# Substitutions in a nanobody against a Brevundimonas DUF86 protein

The nanobody covers a mostly helical surface on a DUF86 domain-containing protein from Brevundimonas, where aromatic side chains lie among charged ones. All structures and outcomes here come from a prediction model, not from measurement, and real binding may differ.

Target: MSRRPVRALLQDIVDYGEEAVATVADLDGDAILAERFREHAVLRTVQIVGEASAQILQVRPQGIEGLALRDAAGLRNILVHGYAKARMDRVVIIVRRDVVALVNAAKAALATGEDYE

Starting nanobody: EVQLVESGGGLVQPGGSLTLSCAASGFTFSKYPMAWYRQAPGKKRELVAGIFPNGAAFYADSVKGRFTISRDNAKNSVYLQMNSLRAEDTAVYYCAAINLGKTPPDDYAYWGQGTLVTVSS

Here is the predicted structure of the unmutated complex.
């Protein structure tokens, strides 16, 4: 329950962002909605990425160079169920574009060795 | 060999509670998302709850607020606390380890053999 270090939050972004990408695979919204676990998993992983991003900004209001943390923090409010095809197709686009970019930037930040505290 | 062994099922009155357990072996438990599914007679197997390796959880609408999924990575175990049980919760409950890199009909999950929960007055 204790506050997690920024490097741990960056690792969450990488881990759950990669899970979101794997969950989406090459599927469209209909295929994702056909499997209830996959539907919940993609939405929940995106939400976790958003929450980790928001928590980093609480520690570092200036953010981290190269990470679009403010945009990502908005994902913490994503609903984890009840999606129609059109909304899930938008989530797929967010994962393939925005989450991929954030994961790559978080990996780069982790590679510097800085603790960002 | 991958094994998932459920336990804790039984007969309970409406409004009662049960805790299901699932002991896992034969794979790196801490790396897998885990889930509980259930199947009532004549119905499709349905997702009840899922939990990621770090403990983040999600639930089917029908059980939100009544059921809690948890995991203990040190004991290679996943649990389902079921409260305020209703007759419609009667089903065989299955533990599953999910591989998100696969989709049906591929082997996307390892399944337990199930434990029966009967909610009846």

Residues are numbered sequentially along each chain, not by an antibody scheme. At the start, target F37 is surrounded by binder P33 and A35 in CDR1, L47 in the framework, F58 in CDR2, and I98 and L100 in CDR3. Each candidate carries substitutions in the binder and is compared with the parent, the best design so far.

1. F58H replaces a CDR2 phenylalanine that rests against target F37, H40, A41 and R44. The candidate underperforms in silico. The model cannot place it reliably, so its contacts are unknown, but a smaller, more polar ring may suit this patch poorly.

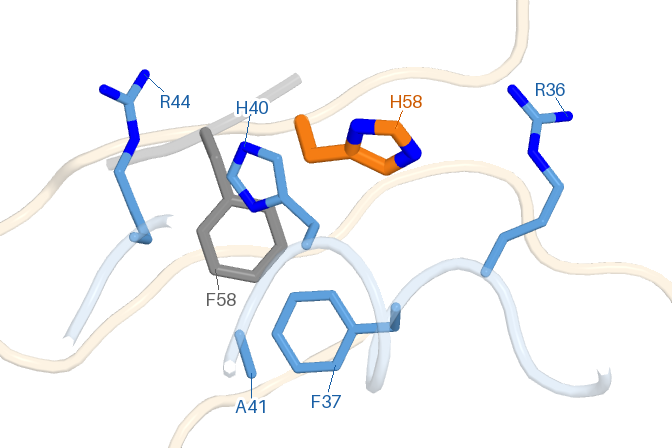
F58H is shown with the old side chain in gray, the new one in orange, and target R36, F37, H40, A41 and R44 in blue. These views use one predicted model apiece and draw its polar contacts as dashes; the text goes by what most predictions agree on, which may be fewer bonds.

2. A35S and F58Y each add a hydroxyl, in CDR1 and CDR2, to a side chain touching target F37. By the model, this candidate is less likely to bind. No dependable complex emerges. Burying polar groups may be costly, though the two effects cannot be separated here.

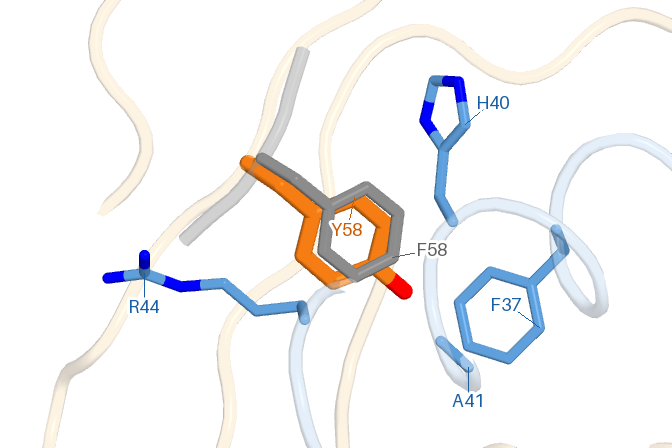
F58Y is shown with target F37, H40, A41 and R44.

3. F58Y now comes alone, altering the ring that meets target F37, H40, A41 and R44. It underperforms in silico, again without a settled placement. Tyrosine is therefore enough to cause a setback, perhaps because its hydroxyl finds no room or partner.

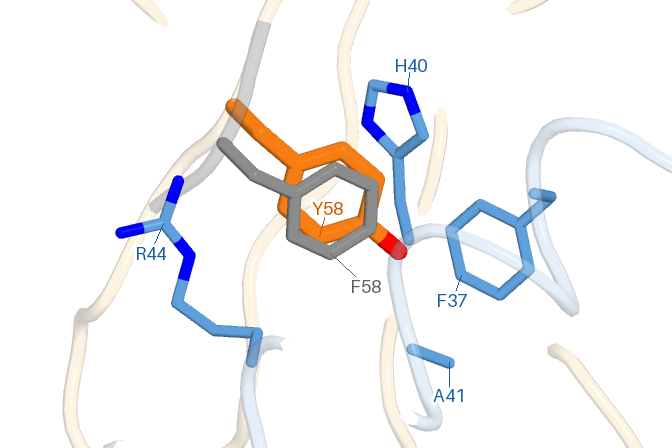
F58Y appears beside target F37, H40, A41 and R44.

4. I98V trims a CDR3 residue touching target F37, and G101R replaces a glycine with no consistent target contact. The candidate outperforms in silico and becomes the parent. V98 still meets F37 and R101 finds no steady partner, while binder L100 gains contact with target T23 and R38. Either substitution may help the loop settle differently.

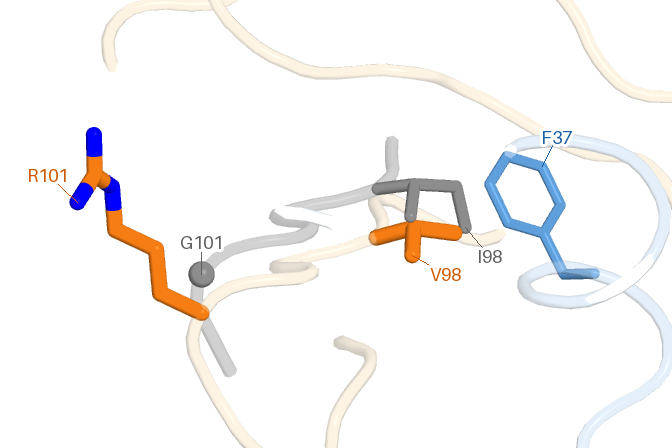
I98V and G101R are shown with target F37.

5. P104S removes a CDR3 proline lying against target E35, while A109Q lengthens a residue with no lasting contact. The model rates this candidate more likely to bind, and both substitutions carry forward. S104 has no regular partner and Q109 only grazes target F37, so the contacts do not explain the gain.

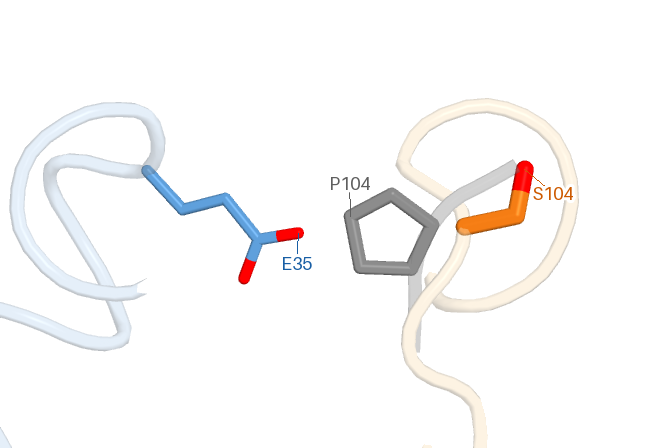
P104S is shown with target E35.

6. V98I restores isoleucine beside target F37, and Y108P replaces a CDR3 tyrosine touching target E35. The pair underperforms in silico. I98 keeps its contact, but P108 no longer engages the target. Losing the ring or constraining the backbone could be responsible, although V98I may contribute.

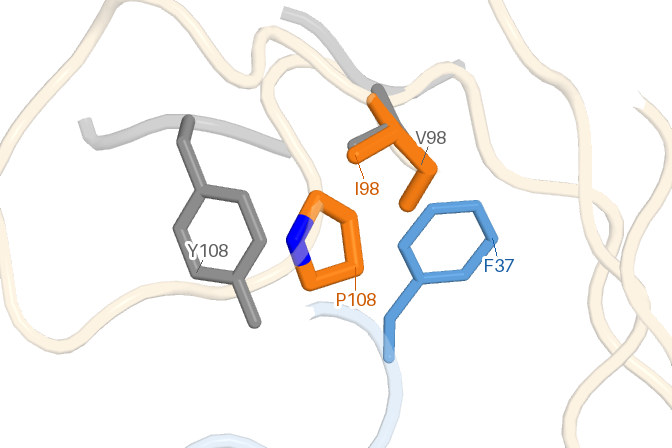
Y108P and V98I are shown near target F37, with the old binder overlaid on the new pose.

7. K102W changes a CDR3 residue whose backbone hydrogen-bonds to target R38, and Y108N removes the ring beside target E35. Binding is less likely, by the model. The backbone bond survives, N108 hydrogen-bonds to E35, and binder F52 and P105 gain contact with target R44 and E35, respectively. These gains may not offset a lost tyrosine or an added bulky tryptophan.

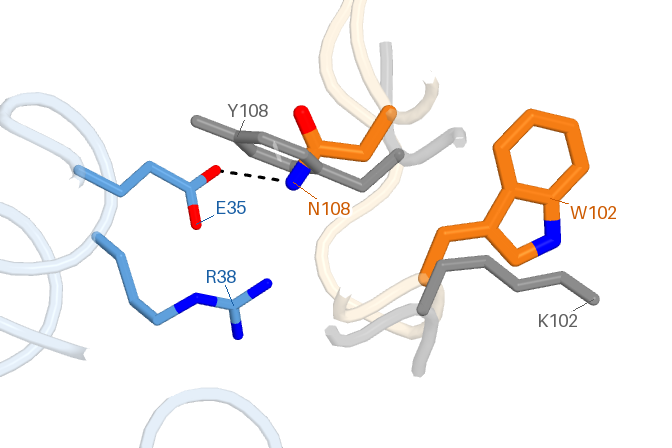
Y108N and K102W are shown with target E35 and R38.

8. T103S takes a methyl group from the CDR3 threonine that leans on target L27. The candidate underperforms in silico. S103 hydrogen-bonds to target D26 instead, which suggests that the nonpolar contact is worth more than a bond for which water competes.

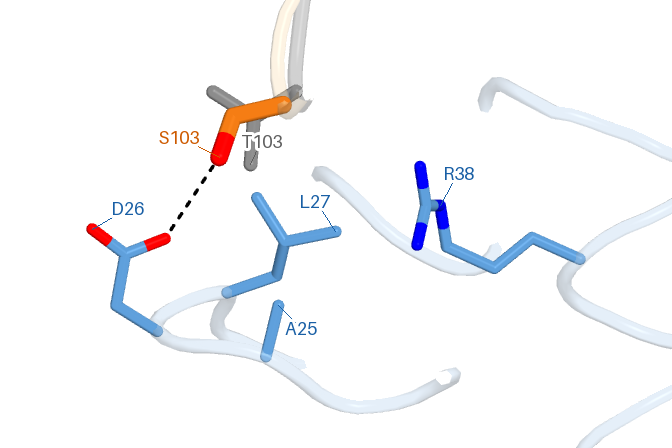
T103S is shown with target A25, D26, L27 and R38.

9. A56G removes the methyl group of a CDR2 alanine touching target Y16. This candidate is more likely to bind, by the model, and becomes the parent. The G56 backbone hydrogen-bonds to Y16, binder F52 gains contact with target Y16 and R44, and binder Y108 reaches target F37. Glycine's small size and backbone freedom probably allow a closer fit.

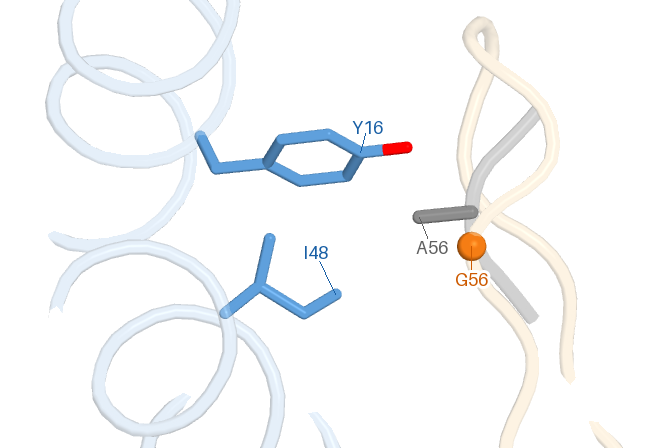
A56G is shown with target Y16 and I48.

10. F52Y alters a CDR2 ring contacting target Y16, E19, A41, R44 and T45, while K102Q changes a residue bonded through its backbone to target R38. The candidate underperforms in silico. Q102 keeps that bond, but the binder shifts. Y52 meets target F37, H40 and A41, hydrogen-bonding to H40 and the A41 backbone. Binder N54 and G56 lose target Y16, and binder L47 loses H40. The new hydroxyl may pull CDR2 out of position.

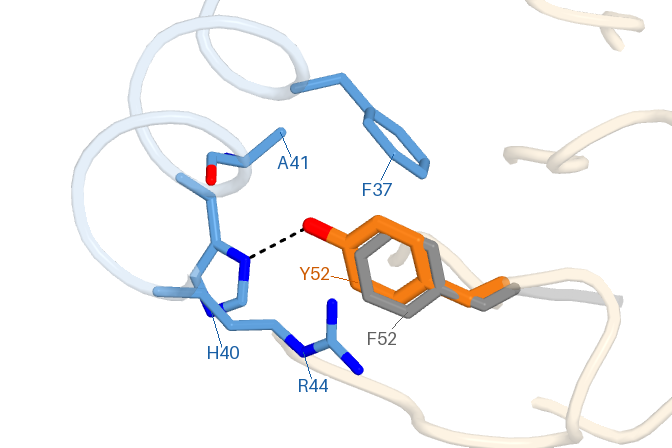
F52Y is shown with target F37, H40, A41 and R44, with the old binder overlaid on the new pose.

11. F52H changes the same CDR2 ring, and Y108L replaces a tyrosine that now touches target E35, F37 and R38 and hydrogen-bonds to the R38 backbone. By the model, the candidate is far less likely to bind. Its placement is too uncertain to read, but losing either large aromatic side chain could plausibly unsettle the interface.

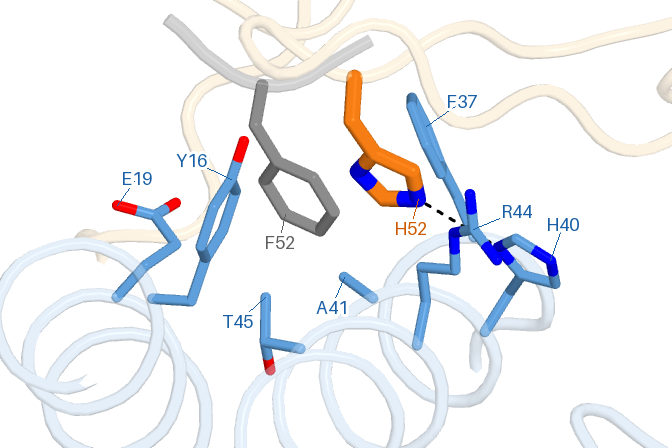
F52H is shown with target Y16, E19, F37, H40, A41, R44 and T45.

12. F58T puts a small polar residue in place of the ring against target F37, H40, A41 and R44. It underperforms by a wide margin in silico. T58 hydrogen-bonds to H40 but loses A41, while binder A35, L100 and Y108 all lose F37. The phenylalanine seems to support packing well beyond its own position.

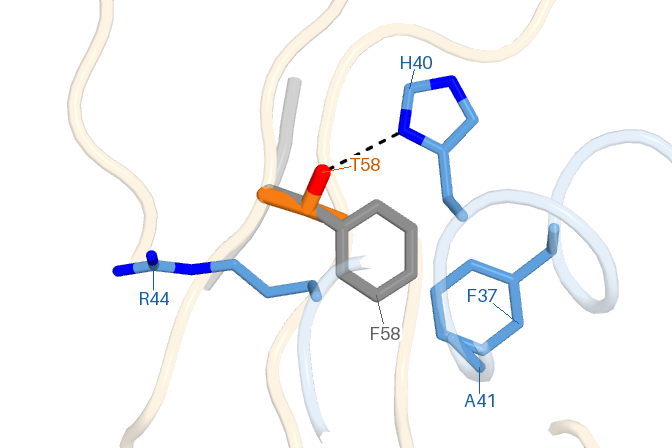
F58T is shown with target F37, H40, A41 and R44.

13. F58L offers the same target patch a nonpolar side chain with no ring. The model finds binding less likely. L58 retains target H40, A41 and R44 but misses F37, and binder L47 loses target R36. Hydrophobicity alone appears insufficient without phenylalanine's shape and reach.

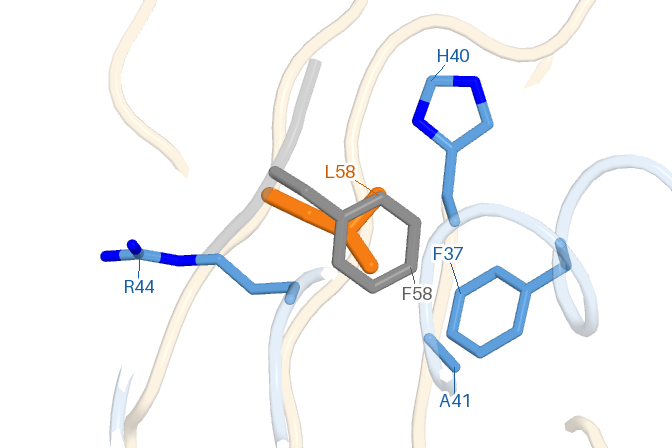
F58L is shown with target F37, H40, A41 and R44.

14. V98I enlarges the valine beside target F37, and T103Q replaces the threonine against target L27. Together they underperform in silico. I98 keeps F37, but Q103 has no stable contact. Binder R101 reaches target A22, while binder L100 and Y108 lose their hydrogen bonds to target R38 and Y108 leaves F37. Either substitution may disturb how CDR3 sits.

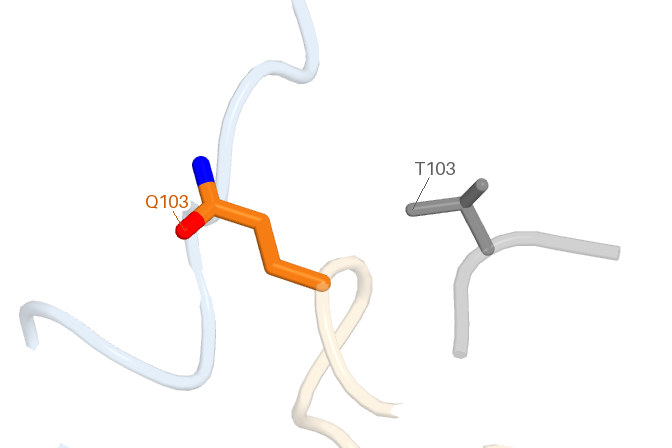
T103Q is shown with the old binder overlaid on the new pose and no target residue near enough to draw.

15. L100K puts a charge at a CDR3 position that touches target T23, F37 and R38 and bonds to R38 through its backbone. The candidate performs about the same in silico, and the parent stays. K100 only brushes target A22, binder K102 and Y108 lose their bonds to R38, and Y108 leaves target E35. The contacts do not explain why these losses are tolerated.

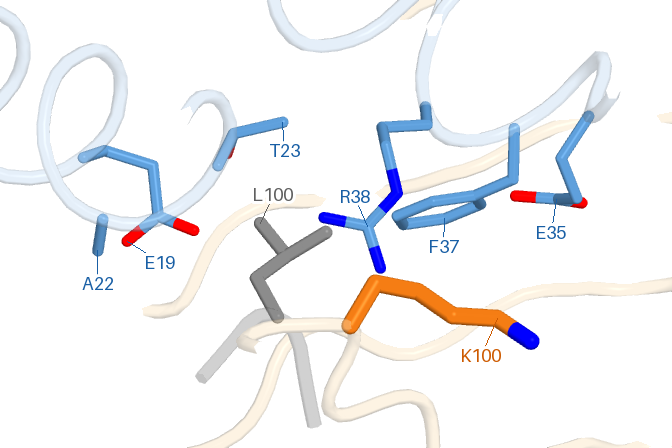
L100K is shown with target E19, A22, T23, E35, F37 and R38.

16. N54Y places a large ring where a CDR2 asparagine meets target Y16. Binding becomes far less likely, by the model. Y54 still touches Y16, but binder F52 trades target Y16 and E19 for H40, which binder L47 loses. The backbone of binder Y59 bonds to target R36, and binder R101 reaches target A22. The added bulk probably crowds F52 from its place.

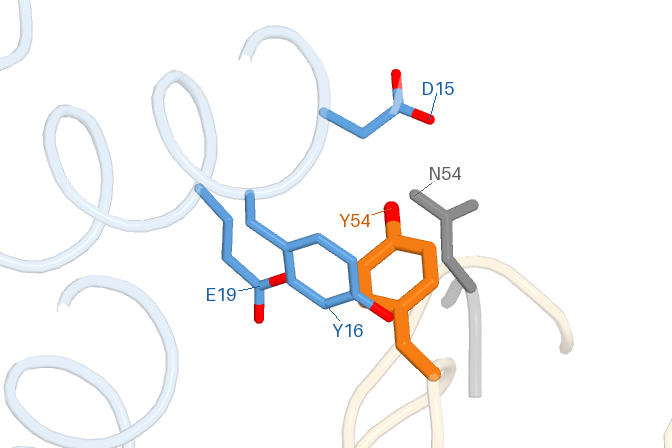
N54Y is shown with target D15, Y16 and E19.

17. G55Q replaces a CDR2 glycine that skims target Y16, and Y108F removes the hydroxyl from the tyrosine bonded to the target R38 backbone. The candidate greatly underperforms in silico. F108 still touches target E35, F37 and R38 but lacks the bond. Q55 only skims Y16, to which binder N54 gains a backbone bond. The missing hydroxyl, the loss of glycine's flexibility or both may be responsible.

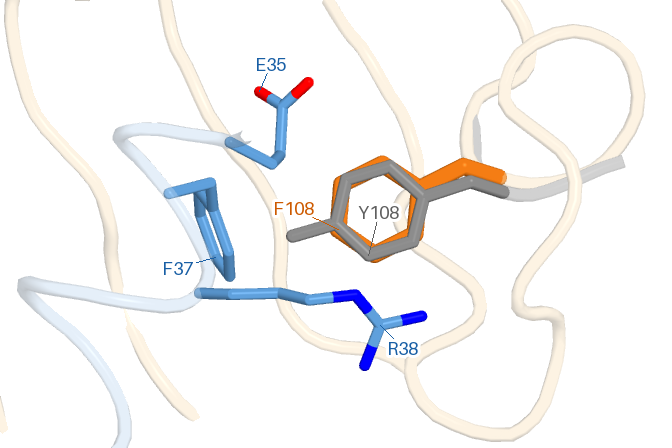
Y108F is shown with target E35, F37 and R38.

18. A57L enlarges a CDR2 residue whose backbone bonds to target R44, and Y108S shrinks the tyrosine spanning target E35, F37 and R38. The model makes this candidate far less likely to bind. L57 keeps its bond, S108 makes only a hydrogen bond to E35, and binder F58 loses target A41. Lost aromatic packing is a plausible cause, though the leucine may also disturb its neighbor F58.

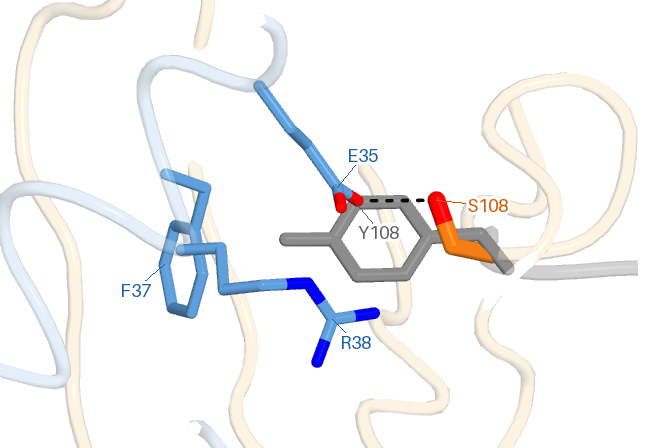
Y108S is shown with target E35, F37 and R38.

The best design is candidate 9, which carries A56G, I98V, G101R, P104S and A109Q. It far outperforms the starting nanobody in silico, and its interface is predicted with moderate confidence.

Final nanobody: EVQLVESGGGLVQPGGSLTLSCAASGFTFSKYPMAWYRQAPGKKRELVAGIFPNGGAFYADSVKGRFTISRDNAKNSVYLQMNSLRAEDTAVYYCAAVNLRKTSPDDYQYWGQGTLVTVSS

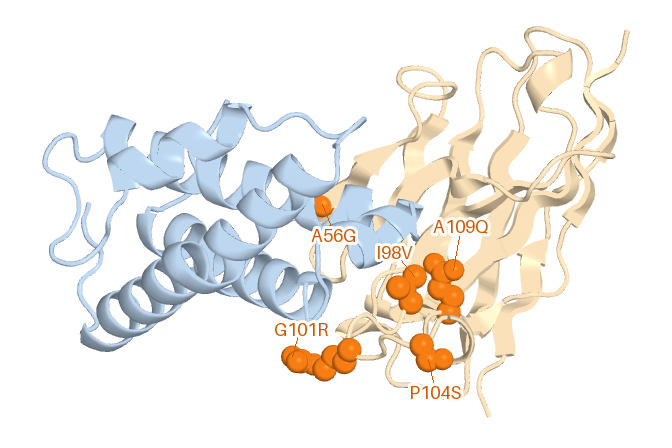
The final complex is shown with the target in pale blue, the binder in pale orange and the side chains that differ from the start as orange spheres.

The predictions favor a binder that encloses target F37 with nonpolar and aromatic side chains: P33, A35, L47, F58, V98, L100 and Y108. Phenylalanine at binder position 58 is the clearest preference, beating histidine, tyrosine, leucine and threonine, whereas position 100 tolerates lysine. Near target Y16, they favor a compact CDR2, with glycine at 56 and asparagine over tyrosine at 54, leaving F52 to span the helical surface.

In CDR3, the favored design sets T103 against target L27 and uses Y108 for both packing and a hydrogen bond to the target R38 backbone. The case for F52, Y108 and the retained CDR3 substitutions is less certain because it rests on paired changes. Backbone hydrogen bonds from binder G56 to target Y16, A57 to target R44, and L100 and K102 to target R38 complete the interface. The predictions argue against crowding CDR2 and against trading well-fitted packing for a new side-chain hydrogen bond.